# Designing a minibinder against Thermotoga Csm2

The target is the CRISPR system Cms protein Csm2 from Thermotoga.

Target sequence: MEKENISLKKDVKELVREAERLSQELKKLKLNTTQLRKFHGYLTKIWSKYIYRKNEYSDHPEVFRKEILDDIHFMKIFLAYQVGRGQSGVEKLKETLEPLIDEIENGKDFEKFKKFYDAIVAYHKFYLSKENSEEDK

Starting binder sequence: SSRRRKEVEAEIDDLVDEVVEELDDPSEVRPLILELIELLDLLESGASPSDVQKALQSVQKRFDALIARQREERRRRQ

The two are predicted to dock like this:
């Protein structure tokens, strides 16, 4: 068994390694930077809201679920929209992210998800930049 | 025609991009995106591109109002 299930239960180091593997796969599937940036921009808005009121969400889990999870679950709708538009590579992104989104129940889960997605964006930008430099040679 | 439909679809997609990029509050982003997705569904179901474009203009006005409010709020915080 060579493949491993991606889960927020893994430590951050493992999640970052999996994000790198996914980023390479998404590049091969020709997912463009714009698609990753759209989801990252929306996630960053949710993240800013979470961090600013972190203690409130920790003290009131129902408020976290109502305000943060609803916005995160909307990412699943947005991913489905992008797949319906025929965007290359978004099916793989959706397949990977949806189970992770479903694992988010609290702020700590959300923090791990955020790190995972940030790593995907960073590696995708890195590999795209490296490819262009090698092509120029 | 197929060209007209594709043009309205592109306008919808462009507004989706603007909404996600420009609005700070994700709770304001969600309903606008859902409405825009509904407009795409209407086009796929055979609705007139002109009728969908009129509905799109209504969503555009709501987006513009939210941006104006957001801009005013940022100015007050300075």

All structures and outcomes here come from computation, and none has been measured experimentally.

## Around target Arg85, Phe74 and Tyr81

Binder Glu9, on helix 1, forms a salt bridge with target Arg85. What does Glu9→Val do?

Result: The modelled interface is about as good as before. Valine only grazes Arg85, suggesting that the bridge is dispensable. The starting design remains the parent, the best so far, on which the next design is built.

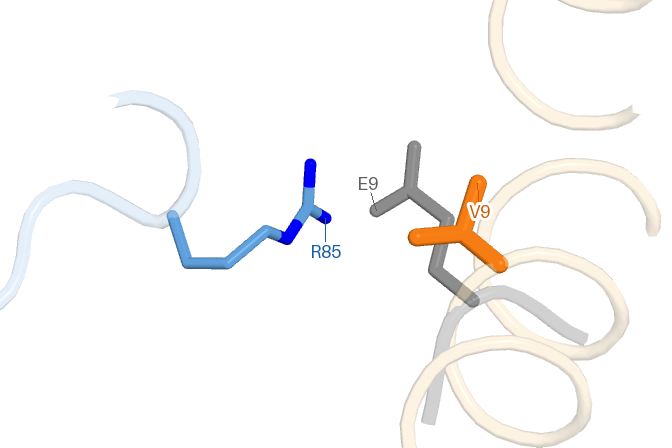
Glu9→Val beside target Arg85, with the old side chain gray, the new one orange and target residues blue. Here and below, any dashes link polar atoms that lie close in one sampled model; the text counts only contacts that most of the models share.

Ile33, on binder helix 2, packs against target Phe74. How does Ile33→Ala fare?

Result: It is predicted to improve binding and is carried forward. Alanine still touches Phe74, and its smaller size may let the helix sit more comfortably against the ring.

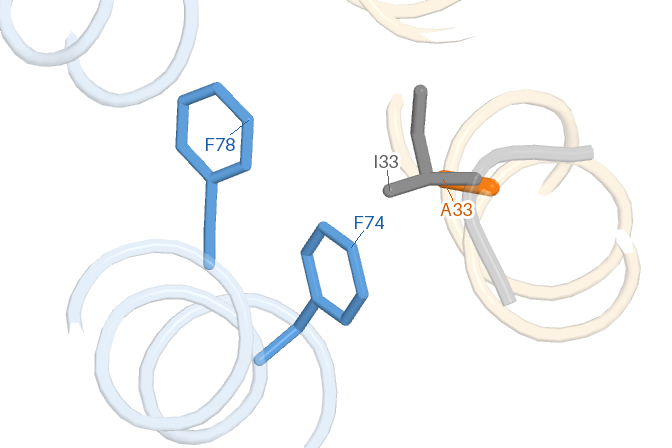
Ile33→Ala with target Phe74 and Phe78.

On binder helix 1, Val16 rests on target Tyr81, while Ser45 on helix 2 has no steady contact. What follows from Val16→Ile/Ser45→Lys?

Result: The modelled interface improves, and both substitutions join the parent. Ile16 keeps the Tyr81 contact, and binder Lys45 makes no lasting one. Isoleucine's extra carbon may fit the ring better, though neither substitution is tested alone.

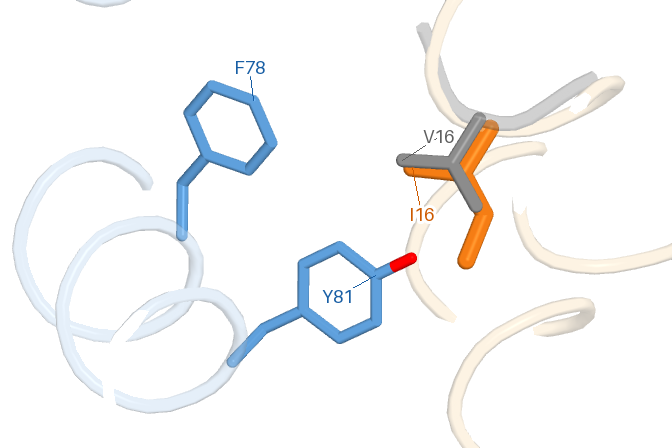
Val16→Ile with target Phe78 and Tyr81.

## The face of binder helix 2

Binder Pro26 nestles among target Tyr42, Lys45, Ile46, Lys49 and Asp71, and binder Val29 also touches Tyr42. What is the effect of Pro26→Asn/Val29→Arg?

Result: A large predicted loss. Asn26 hydrogen-bonds to target Asp70 instead. Arg29 contacts target Tyr42 and Phe74 and pairs with Asp71, but lies near the like charge of Lys45. The new polar bonds probably cannot repay that repulsion and the lost proline packing.

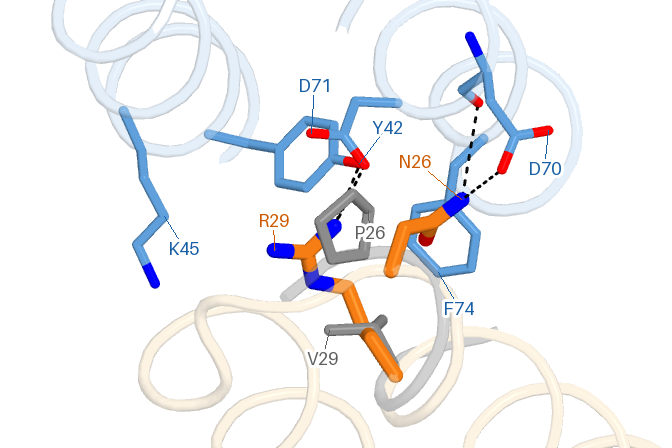
Pro26→Asn/Val29→Arg with target Tyr42, Lys45, Asp70, Asp71 and Phe74, the old binder laid onto the new pose.

Binder Leu34 lies against target Phe74 and Ile77. How does Leu34→Lys compare?

Result: The modelled interface deteriorates sharply. Lysine loses Ile77 and hardly reaches Phe74, probably because a charged side chain suits this hydrophobic patch poorly.

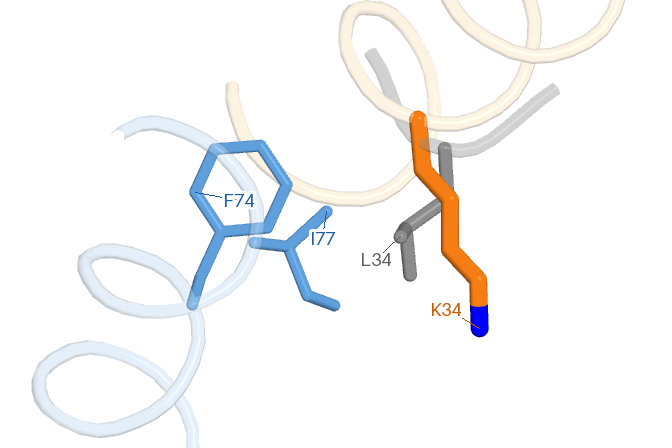
Leu34→Lys with target Phe74 and Ile77.

## Across the binder's three helices

Ser2 and Lys6 on binder helix 1 and Glu44 on helix 2 have no steady target contact. What comes of Ser2→Glu/Lys6→Arg/Glu44→Lys?

Result: Predicted binding is essentially unchanged, and the parent stays. Only Lys44 brushes the target, at Gly84, so these charges seem too peripheral to matter.

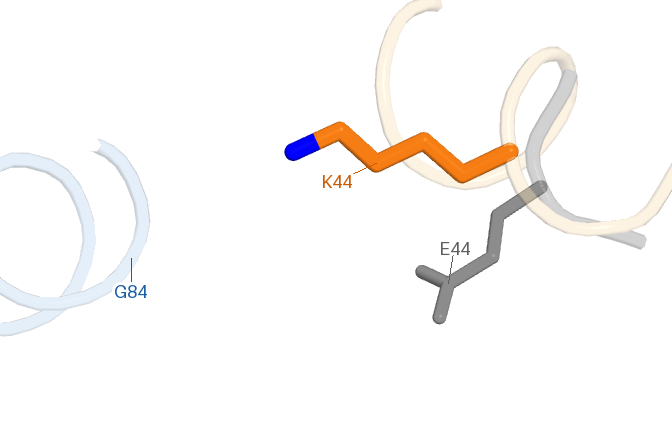
Glu44→Lys near target Gly84.

Binder Asp13 hydrogen-bonds to target Tyr81 and leans on Arg85. Binder Ile16 touches Tyr81 too, and Ala33 meets target Phe74. What does Asp13→Asn/Ile16→Val/Ala33→Val do?

Result: The combination is predicted to impair binding. All three positions keep their partners, so the contacts do not explain why. Lost charge near Arg85, less bulk at 16 or more at 33 could each contribute.

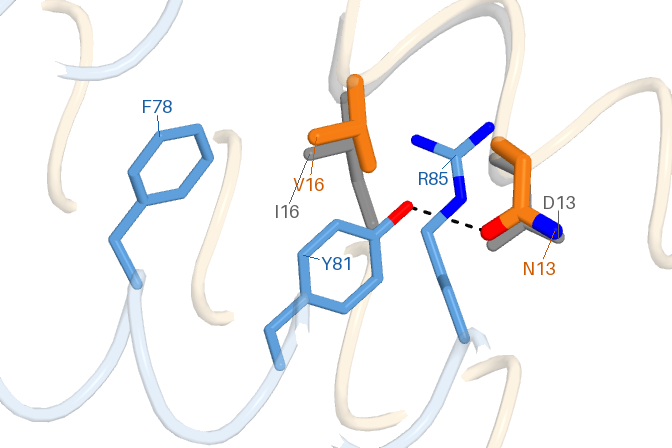
Asp13→Asn and Ile16→Val with target Phe78, Tyr81 and Arg85.

Arg77, on binder helix 3, has no regular partner on the target. How does Arg77→Asn fare?

Result: There is no clear predicted gain or loss, and the substitution is dropped. Asparagine also stays off the interface.

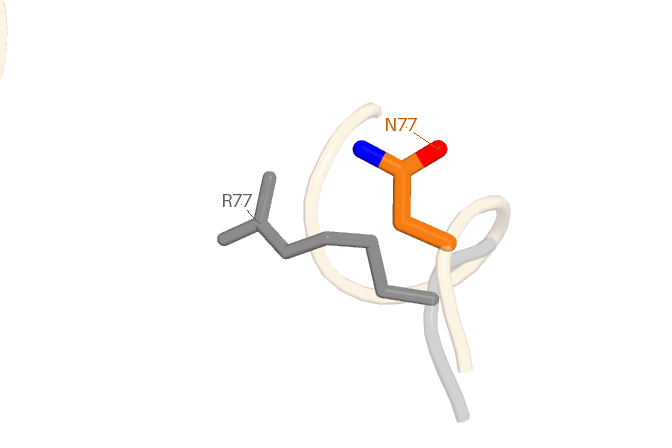
Arg77→Asn, with no target residue close enough to draw.

Binder Asp13 contacts target Tyr81 and Arg85, while binder Arg30 forms a salt bridge with target Asp71 and lies against Asp70 and Phe74. What happens with Asp13→Glu/Arg30→Gln?

Result: Binding is predicted to be greatly impaired. Glu13 scarcely touches either partner. Gln30 keeps Phe74 and hydrogen-bonds to target Tyr42 and Asp71, but cannot form a salt bridge. Side-chain length at 13, charge at 30, or both may matter.

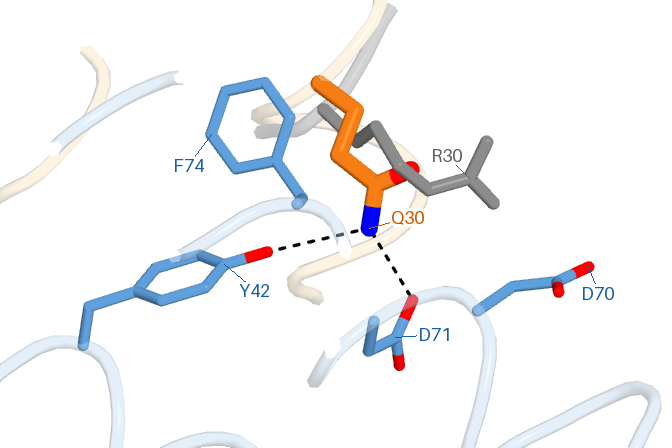
Arg30→Gln with target Tyr42, Asp70, Asp71 and Phe74.

Along binder helix 2, Val29 meets target Tyr42, and Ile37 and Leu40 meet target Tyr81. What is the effect of Val29→Met/Ile37→Val/Leu40→Ile?

Result: The predicted loss is severe, and the binder can no longer be placed reliably. All three remain hydrophobic, so shape probably matters, but none can be singled out.

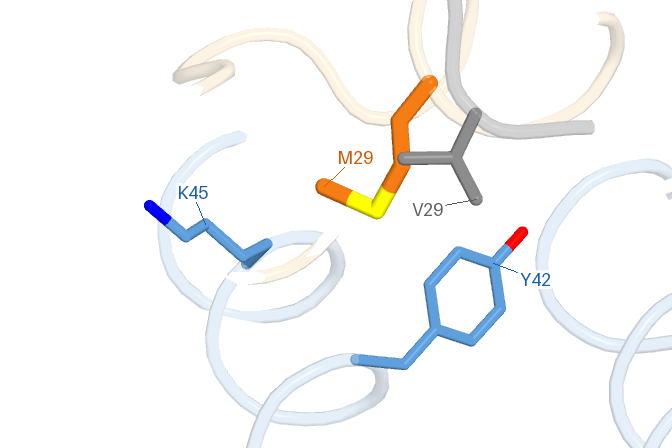
Val29→Met with target Tyr42 and Lys45.

Lys54, on binder helix 3, makes no steady target contact. What does Lys54→Arg do?

Result: The modelled interface holds about level, and the parent is retained. Arginine preserves the charge and likewise finds no partner.

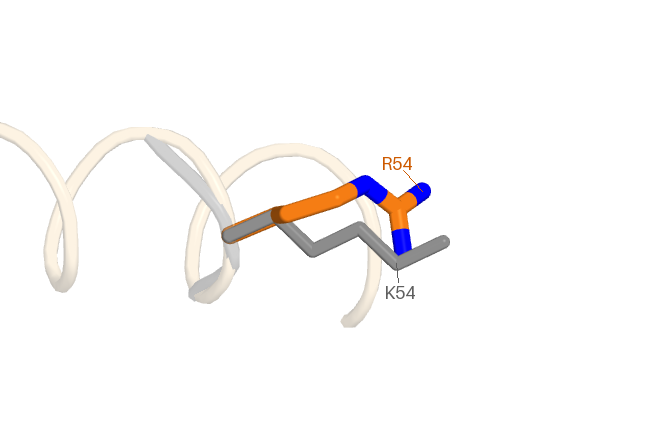
Lys54→Arg, with no target residue close enough to draw.

## In and around the binder's loop and helix 2

Pro31 and Glu35 on binder helix 2 and Asp64 on helix 3 all lack steady target contacts. How does Pro31→Gly/Glu35→Gln/Asp64→Ala fare?

Result: A predicted gain, and all three enter the parent. None binds the target directly, but binder Ser27 now hydrogen-bonds to target Lys49 and Asp71, and binder Pro26 gains a backbone hydrogen bond with target Tyr42. Binder Glu21 loses one with target Lys45. Removing a mid-helix proline may let the helix start settle differently, although the two lost negative charges could also contribute.

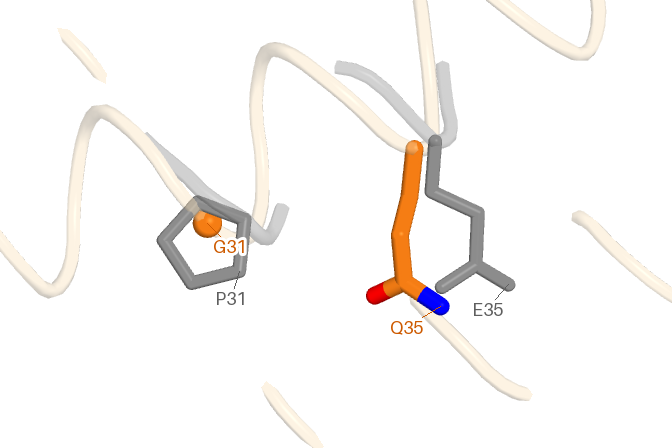
Pro31→Gly and Glu35→Gln, with no target residue close enough to draw.

Binder Ile16 packs against target Tyr81, Ser27 bonds to target Lys49 and Asp71, and Val29 touches target Tyr42 and Lys45. What follows from Ile16→Phe/Ser27→Asn/Val29→Gly?

Result: The modelled interface deteriorates greatly, leaving the binding position uncertain. Larger residues might crowd 16 and 27, while glycine removes the side chain at 29.

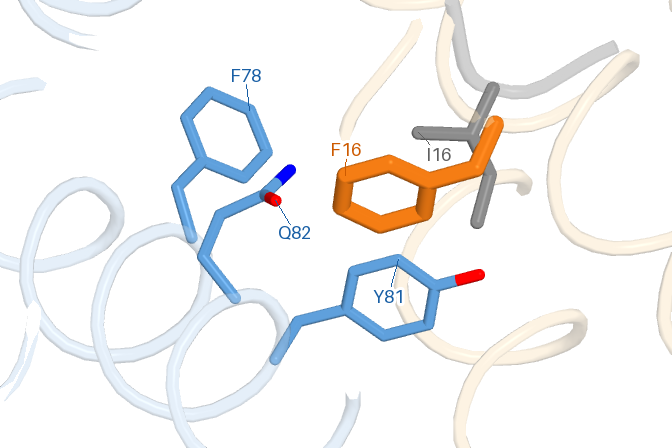
Ile16→Phe with target Phe78, Tyr81 and Gln82.

Binder Ser27 and Arg30 both make polar contacts with target Asp71, and Ser27 also bonds to target Lys49. What does Ser27→Phe/Arg30→Phe do?

Result: The pair is predicted to impair binding heavily, and no dependable arrangement emerges. Phenylalanine side chains can supply neither the hydrogen bonds nor the salt bridge, a likely handicap on this charged patch.

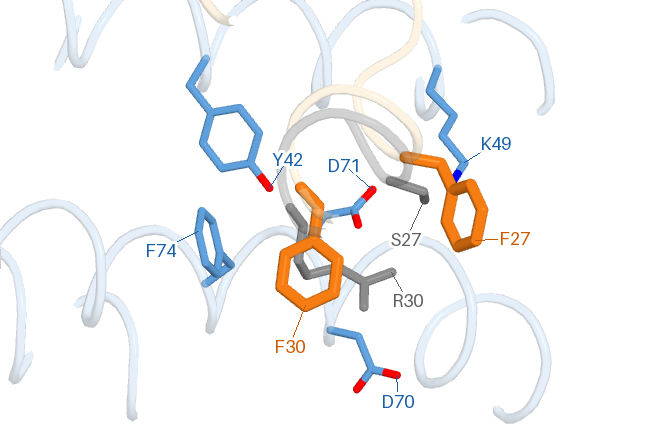
Ser27→Phe/Arg30→Phe with target Tyr42, Lys49, Asp70, Asp71 and Phe74.

Leu23, in the binder's loop, makes a backbone hydrogen bond with target Lys45, and binder Pro26 sits among target Tyr42, Lys45, Ile46, Lys49 and Asp71. How does Leu23→Gln/Pro26→Tyr compare?

Result: The predicted loss is large, with no trustworthy placement of the binder. Tyrosine may not fit proline's niche, and glutamine might unsettle the loop.

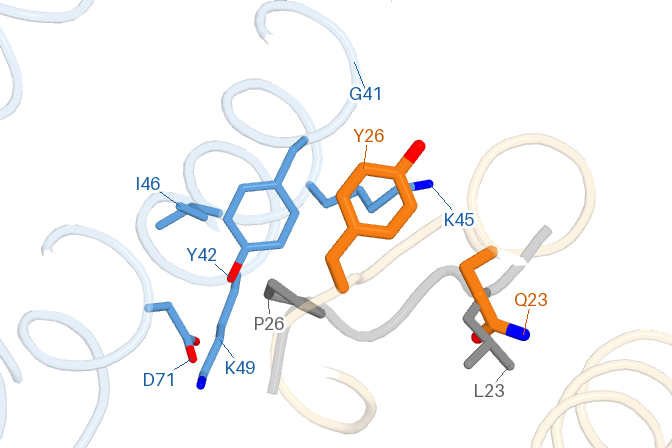
Leu23→Gln/Pro26→Tyr with target Gly41, Tyr42, Lys45, Ile46, Lys49 and Asp71, the variant laid onto the earlier design's pose.

## Around target Lys38

Asp17, on binder helix 1, forms a salt bridge with target Lys38, and binder Ala33 touches target Phe74. What comes of Asp17→Tyr/Ala33→Met?

Result: The modelled interface deteriorates. Tyr17 lies against target Lys38 and Tyr81, and Met33 reaches target Phe78 as well as Phe74. The added contact may not offset the lost salt bridge or possible crowding at 33.

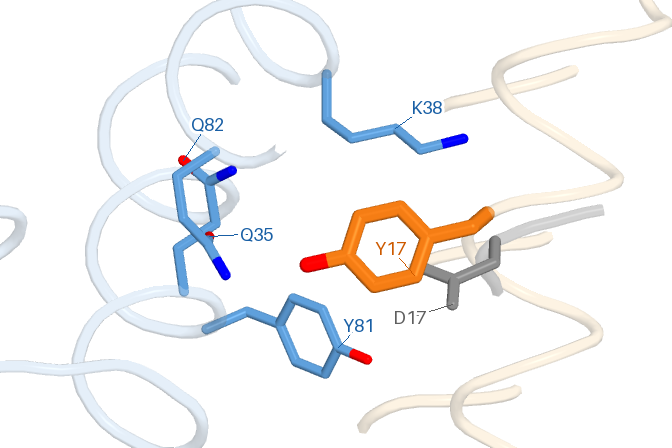
Asp17→Tyr with target Gln35, Lys38, Tyr81 and Gln82.

Binder Asp17 pairs with target Lys38, and binder Ser27 bonds to target Lys49 and Asp71. What does Asp17→Gln/Ser27→Glu do?

Result: This design is predicted to impair binding. Gln17 trades the salt bridge for a hydrogen bond to Lys38, and Glu27 only skims its two partners. Glutamate may be too long or be repelled by Asp71, but either substitution could be responsible.

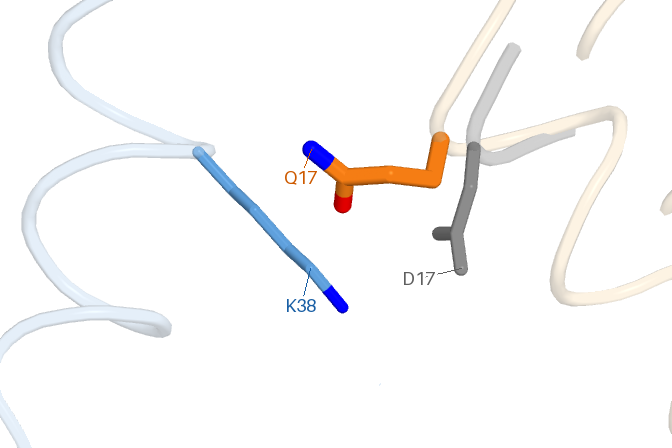
Asp17→Gln beside target Lys38.

## What Csm2 wants from a binder

The best design carries Val16→Ile/Pro31→Gly/Ile33→Ala/Glu35→Gln/Ser45→Lys/Asp64→Ala. It shows a large predicted gain over the start, with a confidently modelled interface.

Final binder sequence: SSRRRKEVEAEIDDLIDEVVEELDDPSEVRGLALQLIELLDLLEKGASPSDVQKALQSVQKRFAALIARQREERRRRQ

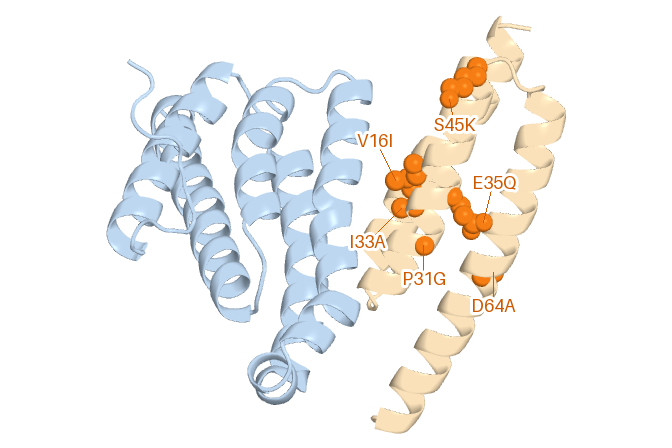
The final complex, with the target pale blue, the binder pale orange and side chains that differ from the start as orange spheres.

The predictions favor aliphatic binder side chains against the target's aromatic helical surface: Ile16, Ile37 and Leu40 on Tyr81, Val20 on Phe78, Val29 on Tyr42, and Leu34 on Phe74 and Ile77. They prefer a small residue at binder position 33 and a compact proline at 26, beside target Tyr42, Lys45 and Ile46.

Around that core they favor matched polar partners: binder Asp13 at target Tyr81 and Arg85, Asp17 at target Lys38, Ser27 at target Lys49 and Asp71, and Arg30 at target Asp71. Binder Val20 and Leu23 add backbone hydrogen bonds with target Lys45. Most of these preferences rest on combined substitutions and are less certain than those at 33 and 34.

The predictions argue against charge at binder position 34, bulk at 26, 27 or 33, and giving up the charges at 17 or 30. Glu9 and the peripheral positions 2, 6, 44, 54 and 77 appear tolerant, although substitutions outside the contact surface can still improve the modelled fit.